Mutating a nanobody against a DUF3617 family protein

Target, the DUF3617 family protein from Pseudocitrobacter faecalis: MKRVKLAAIFAFTLAGSHSAMALDIQPGEWVRESTGKTTHVCYTEKMVAHLKKISPGNETTKEGCTNKYTKNTDTLLVNETICYKQDTKMHSVVEEKKISDTELRMNIKMDLESGGKKASFNTETVEKFVGKECSEASKGKAQK

Starting nanobody: EVQLVESGGGLVQAGGSLRLSCVASGILYISIPLAWYRQPPGNERDWVATIAGSFISYADSVKGRFTVSRDNAKNTLYLQMNSLEPEDTATYYCWDWQNQIWGQGTLVTVSS

In silico complex, binder last:
Amino acid sequence: MKRVKLAAIFAFTLAGSHSAMALDIQPGEWVRESTGKTTHVCYTEKMVAHLKKISPGNETTKEGCTNKYTKNTDTLLVNETICYKQDTKMHSVVEEKKISDTELRMNIKMDLESGGKKASFNTETVEKFVGKECSEASKGKAQK
Amino acid sequence: EVQLVESGGGLVQAGGSLRLSCVASGILYISIPLAWYRQPPGNERDWVATIAGSFISYADSVKGRFTVSRDNAKNTLYLQMNSLEPEDTATYYCWDWQNQIWGQGTLVTVSS
């Protein structure tokens, strides 16, 4: 009897009123490219399964920041973060979009006010599928 | 997931200089706002500086003495501290606005 409450997945409480739609990521090794930098990451089956428990609309608060997932469909996951901490206000929207079974795009749009100064940023990261088996490096073993 | 590790703290005489490092493990670091905070003994954490891309902002108490910089190839944030005063004694923390994560801190002690 598996009472895997959505509570077992902290950011993803009890939504489950219907077959939850969730960003459909193929588990395995992916390569990320951003601003001339390449990194390998492993999306495990456990990580991918956690996406199915994300319920849009619920807010969580941590360290002066409020997080809310605003969308979670088979092709799109959107997270909004608003922070107020001392002399800084930050508002970000992170969008993870499935382009195909082997390509994802992550976009981060951010507005920042700190020490009386304002800035806005927009960055994009392309992620491409490498294969079903994760290399030891992609599993976080940086010191091979 | 992002992990922050500060280093470079130590004991230094007033008027001296010290450079702190914050190494981050994460691939979206270029545009993500990072900040330095400090916690003097027995006090709350105070904001020191924020950096995001070319944007930099400093607390008034450190302007002209402290400089932040960022080495994107090493995923490292630096805080160059010059003309140190005993009032700069604190544990210095790196903060990631996007992931809401603190580093473990590095202690700076400035002796008179």

The nanobody's CDR3 lies by target Glu63, Cys83, Lys85 and Met90, while CDR2 covers the stretch from Leu112 to Phe121. Its framework hydrogen-bonds to the target loop at Gln86. Numbering is sequential along each chain, with no antibody scheme. None of these binders has been made or assayed; structures and binding effects are all predictions. The starting nanobody is the first working design.

1. Together, p.Leu28Val, p.Ile32Leu and p.Pro33Tyr are predicted to weaken binding greatly. Of the replaced residues, only Pro33 has firm contacts, with target Met110 and Leu112. Tyrosine may be too large there, but the variant cannot be placed reliably enough to tell.

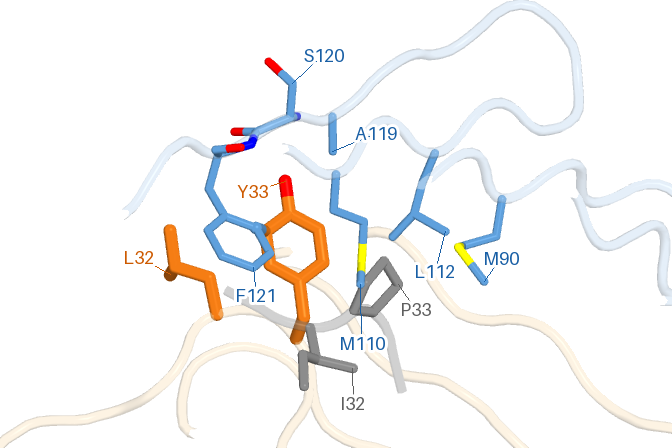
Mutations p.Pro33Tyr and p.Ile32Leu near target Met110 and Leu112, with old side chains gray, new ones orange and target residues blue. In every panel, a dashed line is a polar contact in that particular model; the text goes by what most predictions agree on, which may be fewer bonds.

2. The changes are p.Ser31Arg, p.Phe55Tyr and p.Trp95Ile, and the computed verdict is strongly destabilizing for binding. Binder Phe55 normally rests on target Leu112, Ser114 and Lys117 to Ala119, and Trp95 on Glu63 and Lys85. Altering both aromatic contacts may be too much, though no dependable pose emerges to show it.

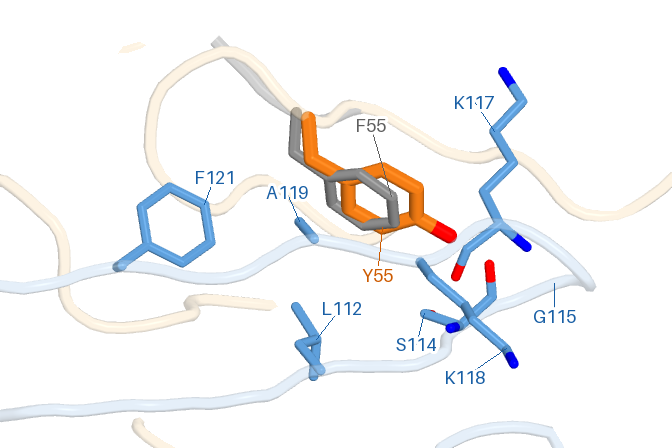
Mutation p.Phe55Tyr, overlaid on the earlier pose, near target Leu112 and Lys117.

3. The p.Tyr29Arg, p.Gln100Met variant is predicted to outperform the working design. Tyr29 had no stable contact, whereas Arg29 reaches target Val94, Met106 and Ile108, presumably using its aliphatic stem. Met100 gives up a hydrogen bond to target Asn67, but lies along Thr60, Cys65 and Asn67 and makes a backbone hydrogen bond to Lys62. Either could be responsible, and both are carried forward.

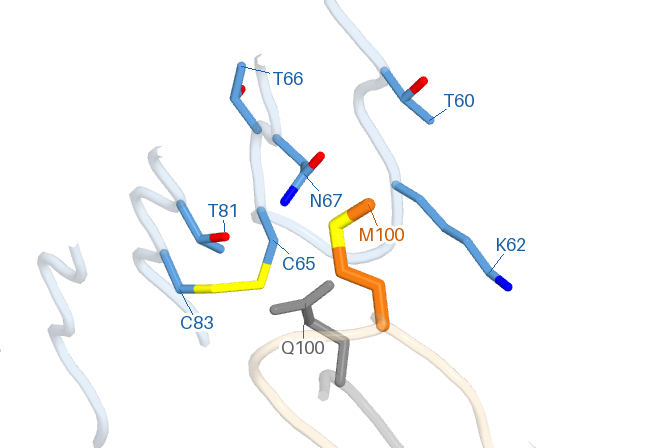
Mutation p.Gln100Met among target Thr60, Lys62, Cys65 and Asn67.

4. With p.Ser31Asn, p.Trp95Asn and p.Trp97Glu, the model indicates a probable impairment. Asn95 loses the tryptophan's contacts with target Glu63 and Lys85. Glu97 forms a salt bridge with Lys85 but lets go of Cys65, Thr88 and Met90, and the pose shifts. A charge pair seems poor compensation for two large rings.

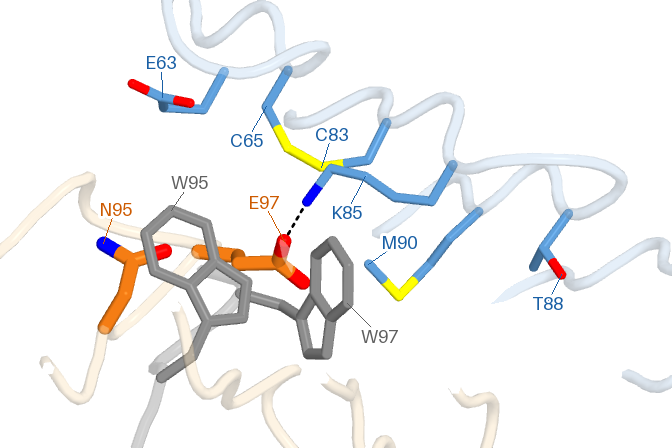
Mutations p.Trp97Glu and p.Trp95Asn near target Glu63, Lys85 and Met90.

5. Grafting p.Ile27Glu and p.Ile30Leu onto the working design sharply loosens its predicted grip. Ile27 sits against target Tyr43 and Met47, and glutamate keeps only Tyr43. Binder Arg29 also loses target Val94. Position 30 is peripheral before and after, so I suspect the charge on a hydrophobic patch.

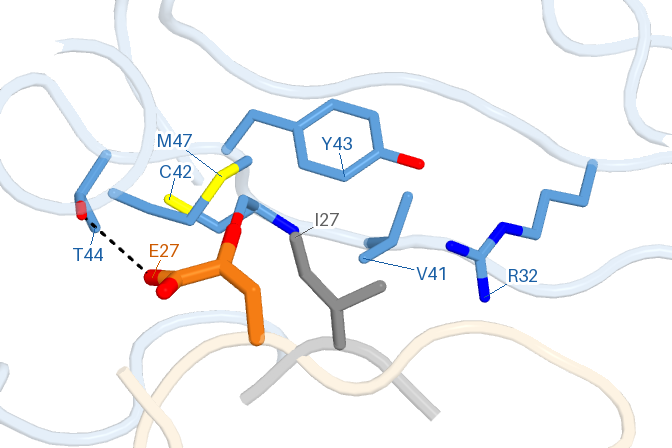
Mutation p.Ile27Glu beside target Tyr43 and Met47.

6. Combining p.Ile27Lys, p.Leu28Glu and p.Gln98Ile is expected to weaken binding severely. No trustworthy pose is found. Two hydrophobic CDR1 residues become charged, again including Ile27, and isoleucine cannot reproduce Gln98's side-chain hydrogen bonding near target Ser92. Any of these could matter.

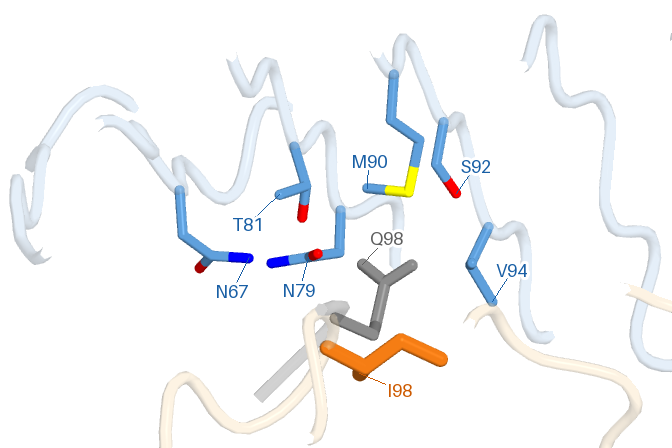
Mutation p.Gln98Ile, overlaid on the earlier pose, near target Asn79 and Ser92.

7. For p.Ile32Pro with p.Trp97Phe, the predicted verdict is stabilizing for binding. Phe97 loses target Cys65 but keeps Cys83, Lys85, Thr88 and Met90, so a smaller ring appears sufficient. Pro32 makes no lasting contact, though it may stiffen CDR1, and binder Thr50 gains a hydrogen bond to target Thr88. Both mutations join the working design.

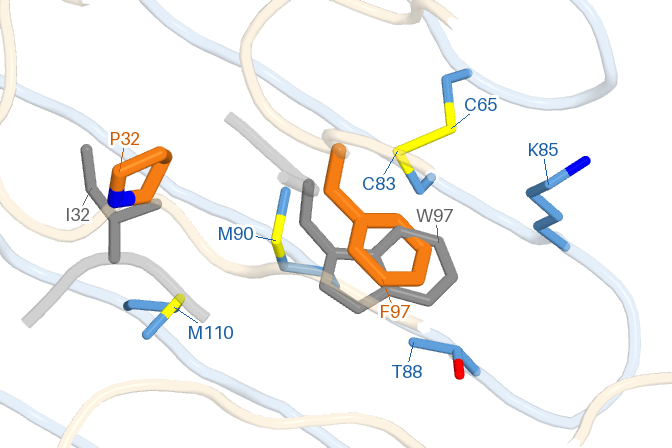
Mutations p.Trp97Phe and p.Ile32Pro near target Cys83, Lys85, Met90 and Met110.

8. The p.Ser31Thr, p.Gly53Pro variant performs on par with the working design in the model. Position 31 stays clear of the target, and Pro53 only grazes target Phe121. With so little new contact, neither is kept.

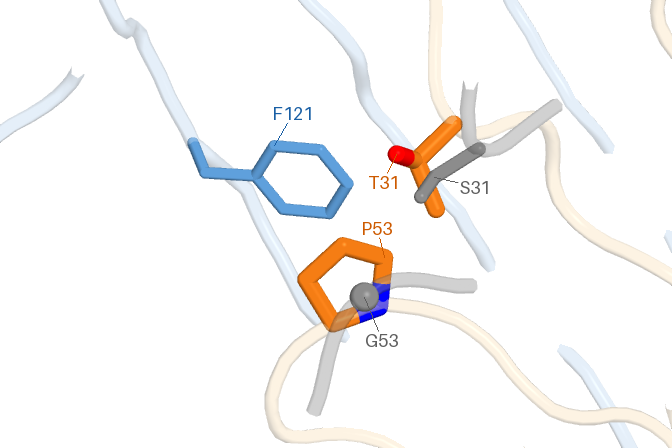
Mutations p.Gly53Pro and p.Ser31Thr, with target Phe121.

9. Pairing p.Gly53Gln with p.Met100Lys gives a probable impairment, by prediction. Gln53 gains contact with target Phe121 and a hydrogen bond to Thr123. Lys100, however, loses Thr60, Thr66 and Asn67 and puts a positive charge near target Lys62, which may outweigh that gain.

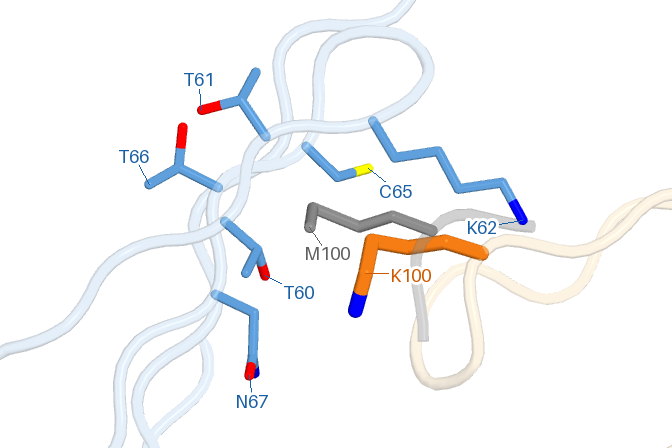
Mutation p.Met100Lys near target Thr60, Lys62 and Cys65.

10. Adding p.Pro33Ala, p.Gly53Pro and p.Ser54Lys improves the modelled grip. Ala33 keeps target Met110 while releasing Met90, Pro53 settles against Phe121, and Lys54 extends over Phe121 and Thr123. The pose shifts, bringing binder Pro32 onto target Val94 and Ile108. Pro53 brought no gain in design 8, so its new partners probably matter. All three are carried forward.

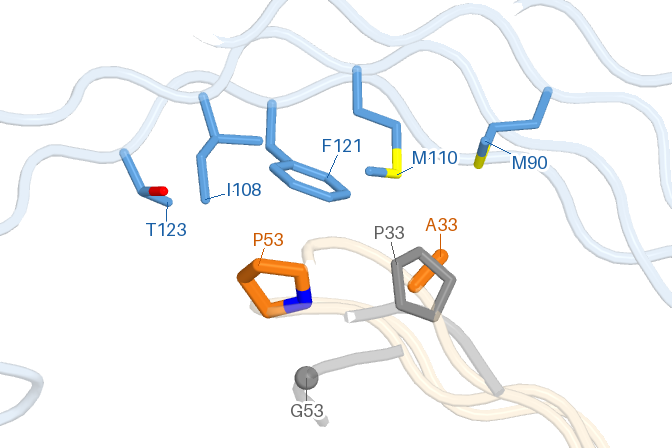
Mutations p.Pro33Ala and p.Gly53Pro near target Met110 and Phe121.

11. Together, p.Gly26Tyr and p.Ile56Pro are predicted to weaken binding. Tyr26 merely brushes target Met47, as glycine did. Ile56's backbone hydrogen bond to target Lys117 disappears, plausibly because proline has no amide hydrogen and restricts the backbone. Binder Thr50 also loses its hydrogen bond to target Ser114.

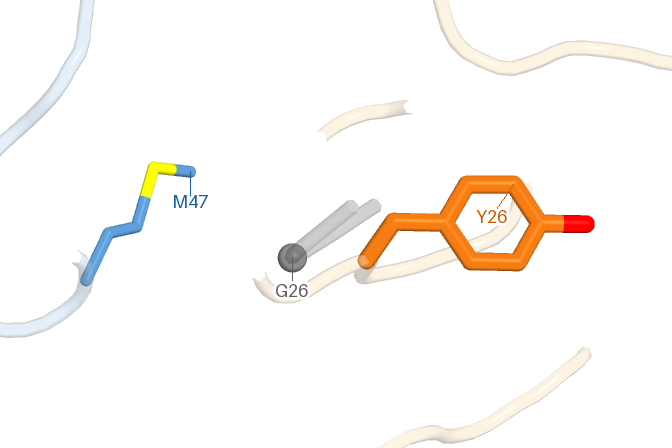
Mutation p.Gly26Tyr beside target Met47.

12. For p.Gly26Lys with p.Phe55Gly, the computed verdict is strongly destabilizing for binding. Lys26 finds no partner, and Gly55 gives up the ring's contacts with target Leu112, Ser114, Lys117 and Ala119. The neighbouring backbone bond from Ile56 to target Lys117 goes too, suggesting that the ring holds CDR2 in place.

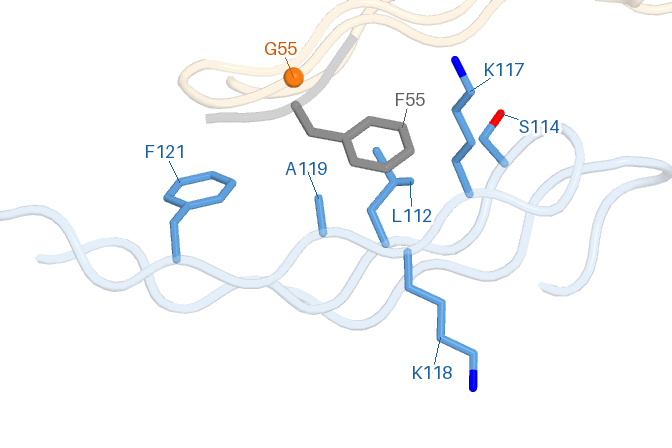
Mutation p.Phe55Gly near target Leu112, Ser114, Lys117 and Ala119.

13. The p.Leu28Phe, p.Met100Pro variant is predicted to match the working design. Phe28 retains target Ile25 and Tyr43, adding Leu51 and a backbone hydrogen bond to His50. Of methionine's partners, Pro100 keeps only target Lys62. Gain and loss may cancel, and neither mutation is adopted.

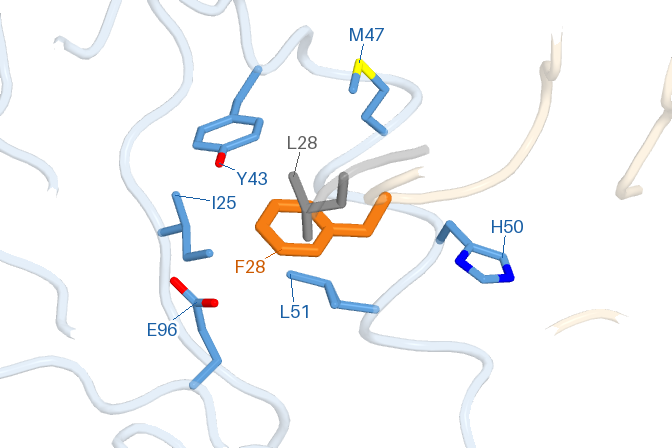
Mutation p.Leu28Phe among target Ile25, Tyr43, His50 and Leu51.

14. With p.Pro32Ile, p.Pro53Gln and p.Met100Gln, the prediction is a probable wash. In a shifted pose, Ile32 trades target Val94 for Met110 and Phe121, and Gln53 hydrogen-bonds to Thr123. Gln100 replaces much of methionine's packing with hydrogen bonds to target Thr60 and Cys65. This looks like a comparable alternative, and the working design stands.

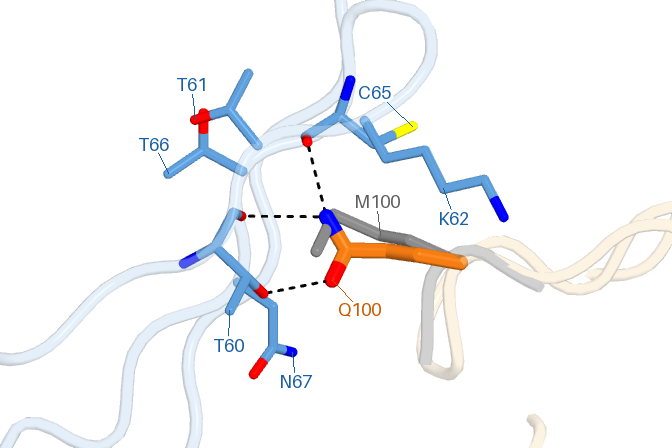
Mutation p.Met100Gln near target Thr60, Lys62 and Cys65.

15. Grafting on p.Phe55Leu and p.Gln98Leu loosens the predicted grip. Leu55 still reaches target Leu112, Lys117 and Ala119 but loses Ser114, while Leu98 leaves Asn79 and only skims nearby residues. Hydrophobicity alone seems insufficient at one or both positions.

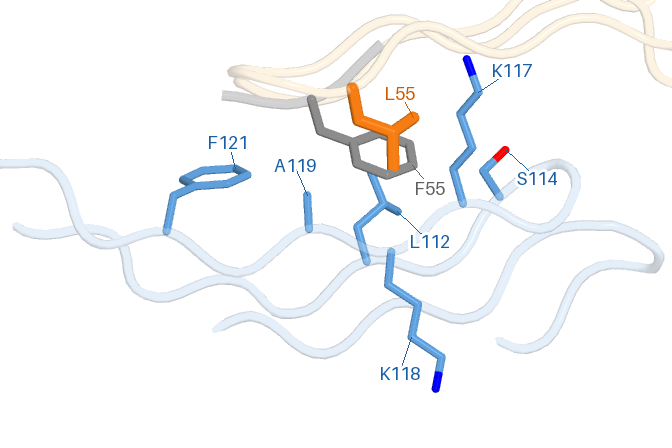
Mutation p.Phe55Leu near target Leu112, Ser114 and Lys117.

16. Combining p.Arg29Phe, p.Ile30Tyr and p.Trp95Asp is expected to weaken binding. The new rings find hydrophobic partners: target Tyr69, Leu77 and Val94 for Phe29, and Met106 and Ile108 for Tyr30. Asp95 forms a salt bridge with target Lys85 but abandons Glu63, and binder Tyr37 loses Lys85. As in design 4, removing Trp95 is a plausible cost.

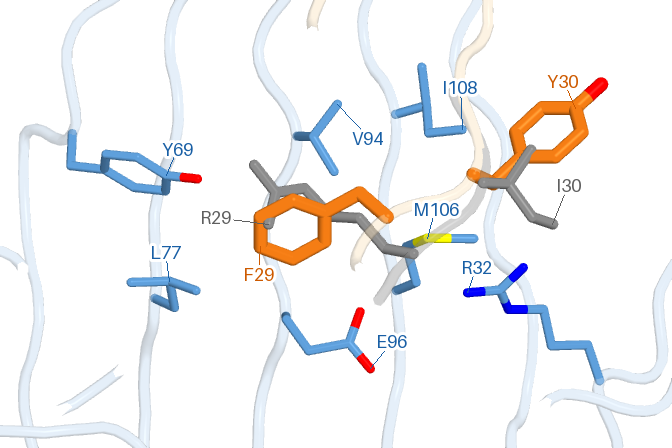
Mutations p.Arg29Phe and p.Ile30Tyr near target Tyr69, Val94, Met106 and Ile108.

17. For p.Leu28Ile with p.Pro53Trp, the predicted verdict is destabilizing for binding. Trp53 spreads over target Ile108, Met110, Phe121 and Thr123, but Ile28 loses Ile25 and Tyr43. Binder Pro32, Lys54 and Gln98 each shed a contact as well. Branching at position 28 may fit poorly, or the tryptophan may displace its neighbours.

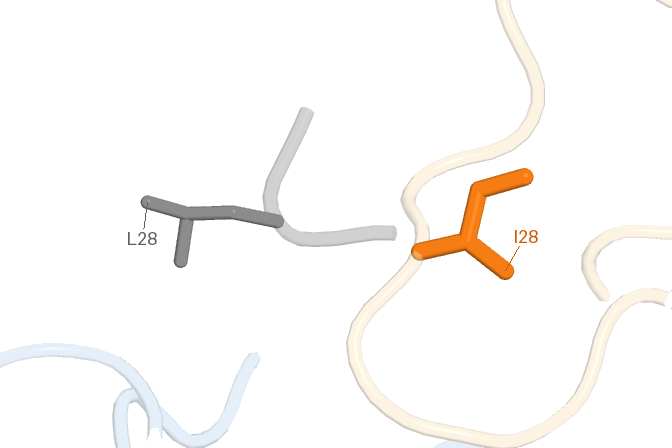
Mutation p.Leu28Ile, with the old binder overlaid on the new pose and no target residue close enough to draw.

The best overall is design 10, predicted to bind far better than the starting nanobody and with a confidently modelled interface. It carries p.Tyr29Arg, p.Ile32Pro, p.Pro33Ala, p.Gly53Pro, p.Ser54Lys, p.Trp97Phe and p.Gln100Met.

Final nanobody: EVQLVESGGGLVQAGGSLRLSCVASGILRISPALAWYRQPPGNERDWVATIAPKFISYADSVKGRFTVSRDNAKNTLYLQMNSLEPEDTATYYCWDFQNMIWGQGTLVTVSS

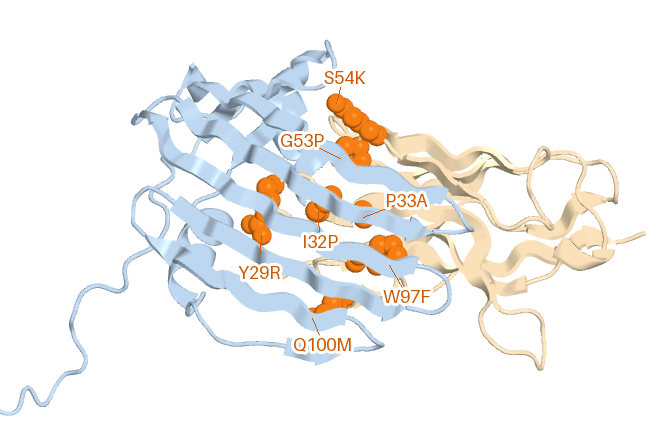
The whole final complex, with the target pale blue, the binder pale orange and side chains that differ from the start as orange spheres.

What this target wants must be inferred, since no mutation is tested alone. The predictions favor aromatic side chains at the core: binder Phe55 over target Leu112 and Lys117, Trp95 against Glu63 and Lys85, and Phe97 by Cys83 and Met90. They favor keeping the hydrogen bonds from binder Thr50, Ile56 and Ser57 to target Ser114 and Lys117, along with the framework's hold on Gln86.

Around that core, the predictions favor hydrophobic binder residues at 27 and 28, with leucine or phenylalanine at 28 facing target Tyr43. They also favor Arg29, Pro32 and a small residue at 33 along the target's hydrophobic strands, and Pro53 with Lys54 over target Phe121. Position 100 does well with methionine, although glutamine and proline appear in comparable designs. They disfavor designs with charges at 27 or 28, proline at 56, lysine at 100, or a core ring traded for a salt bridge to target Lys85.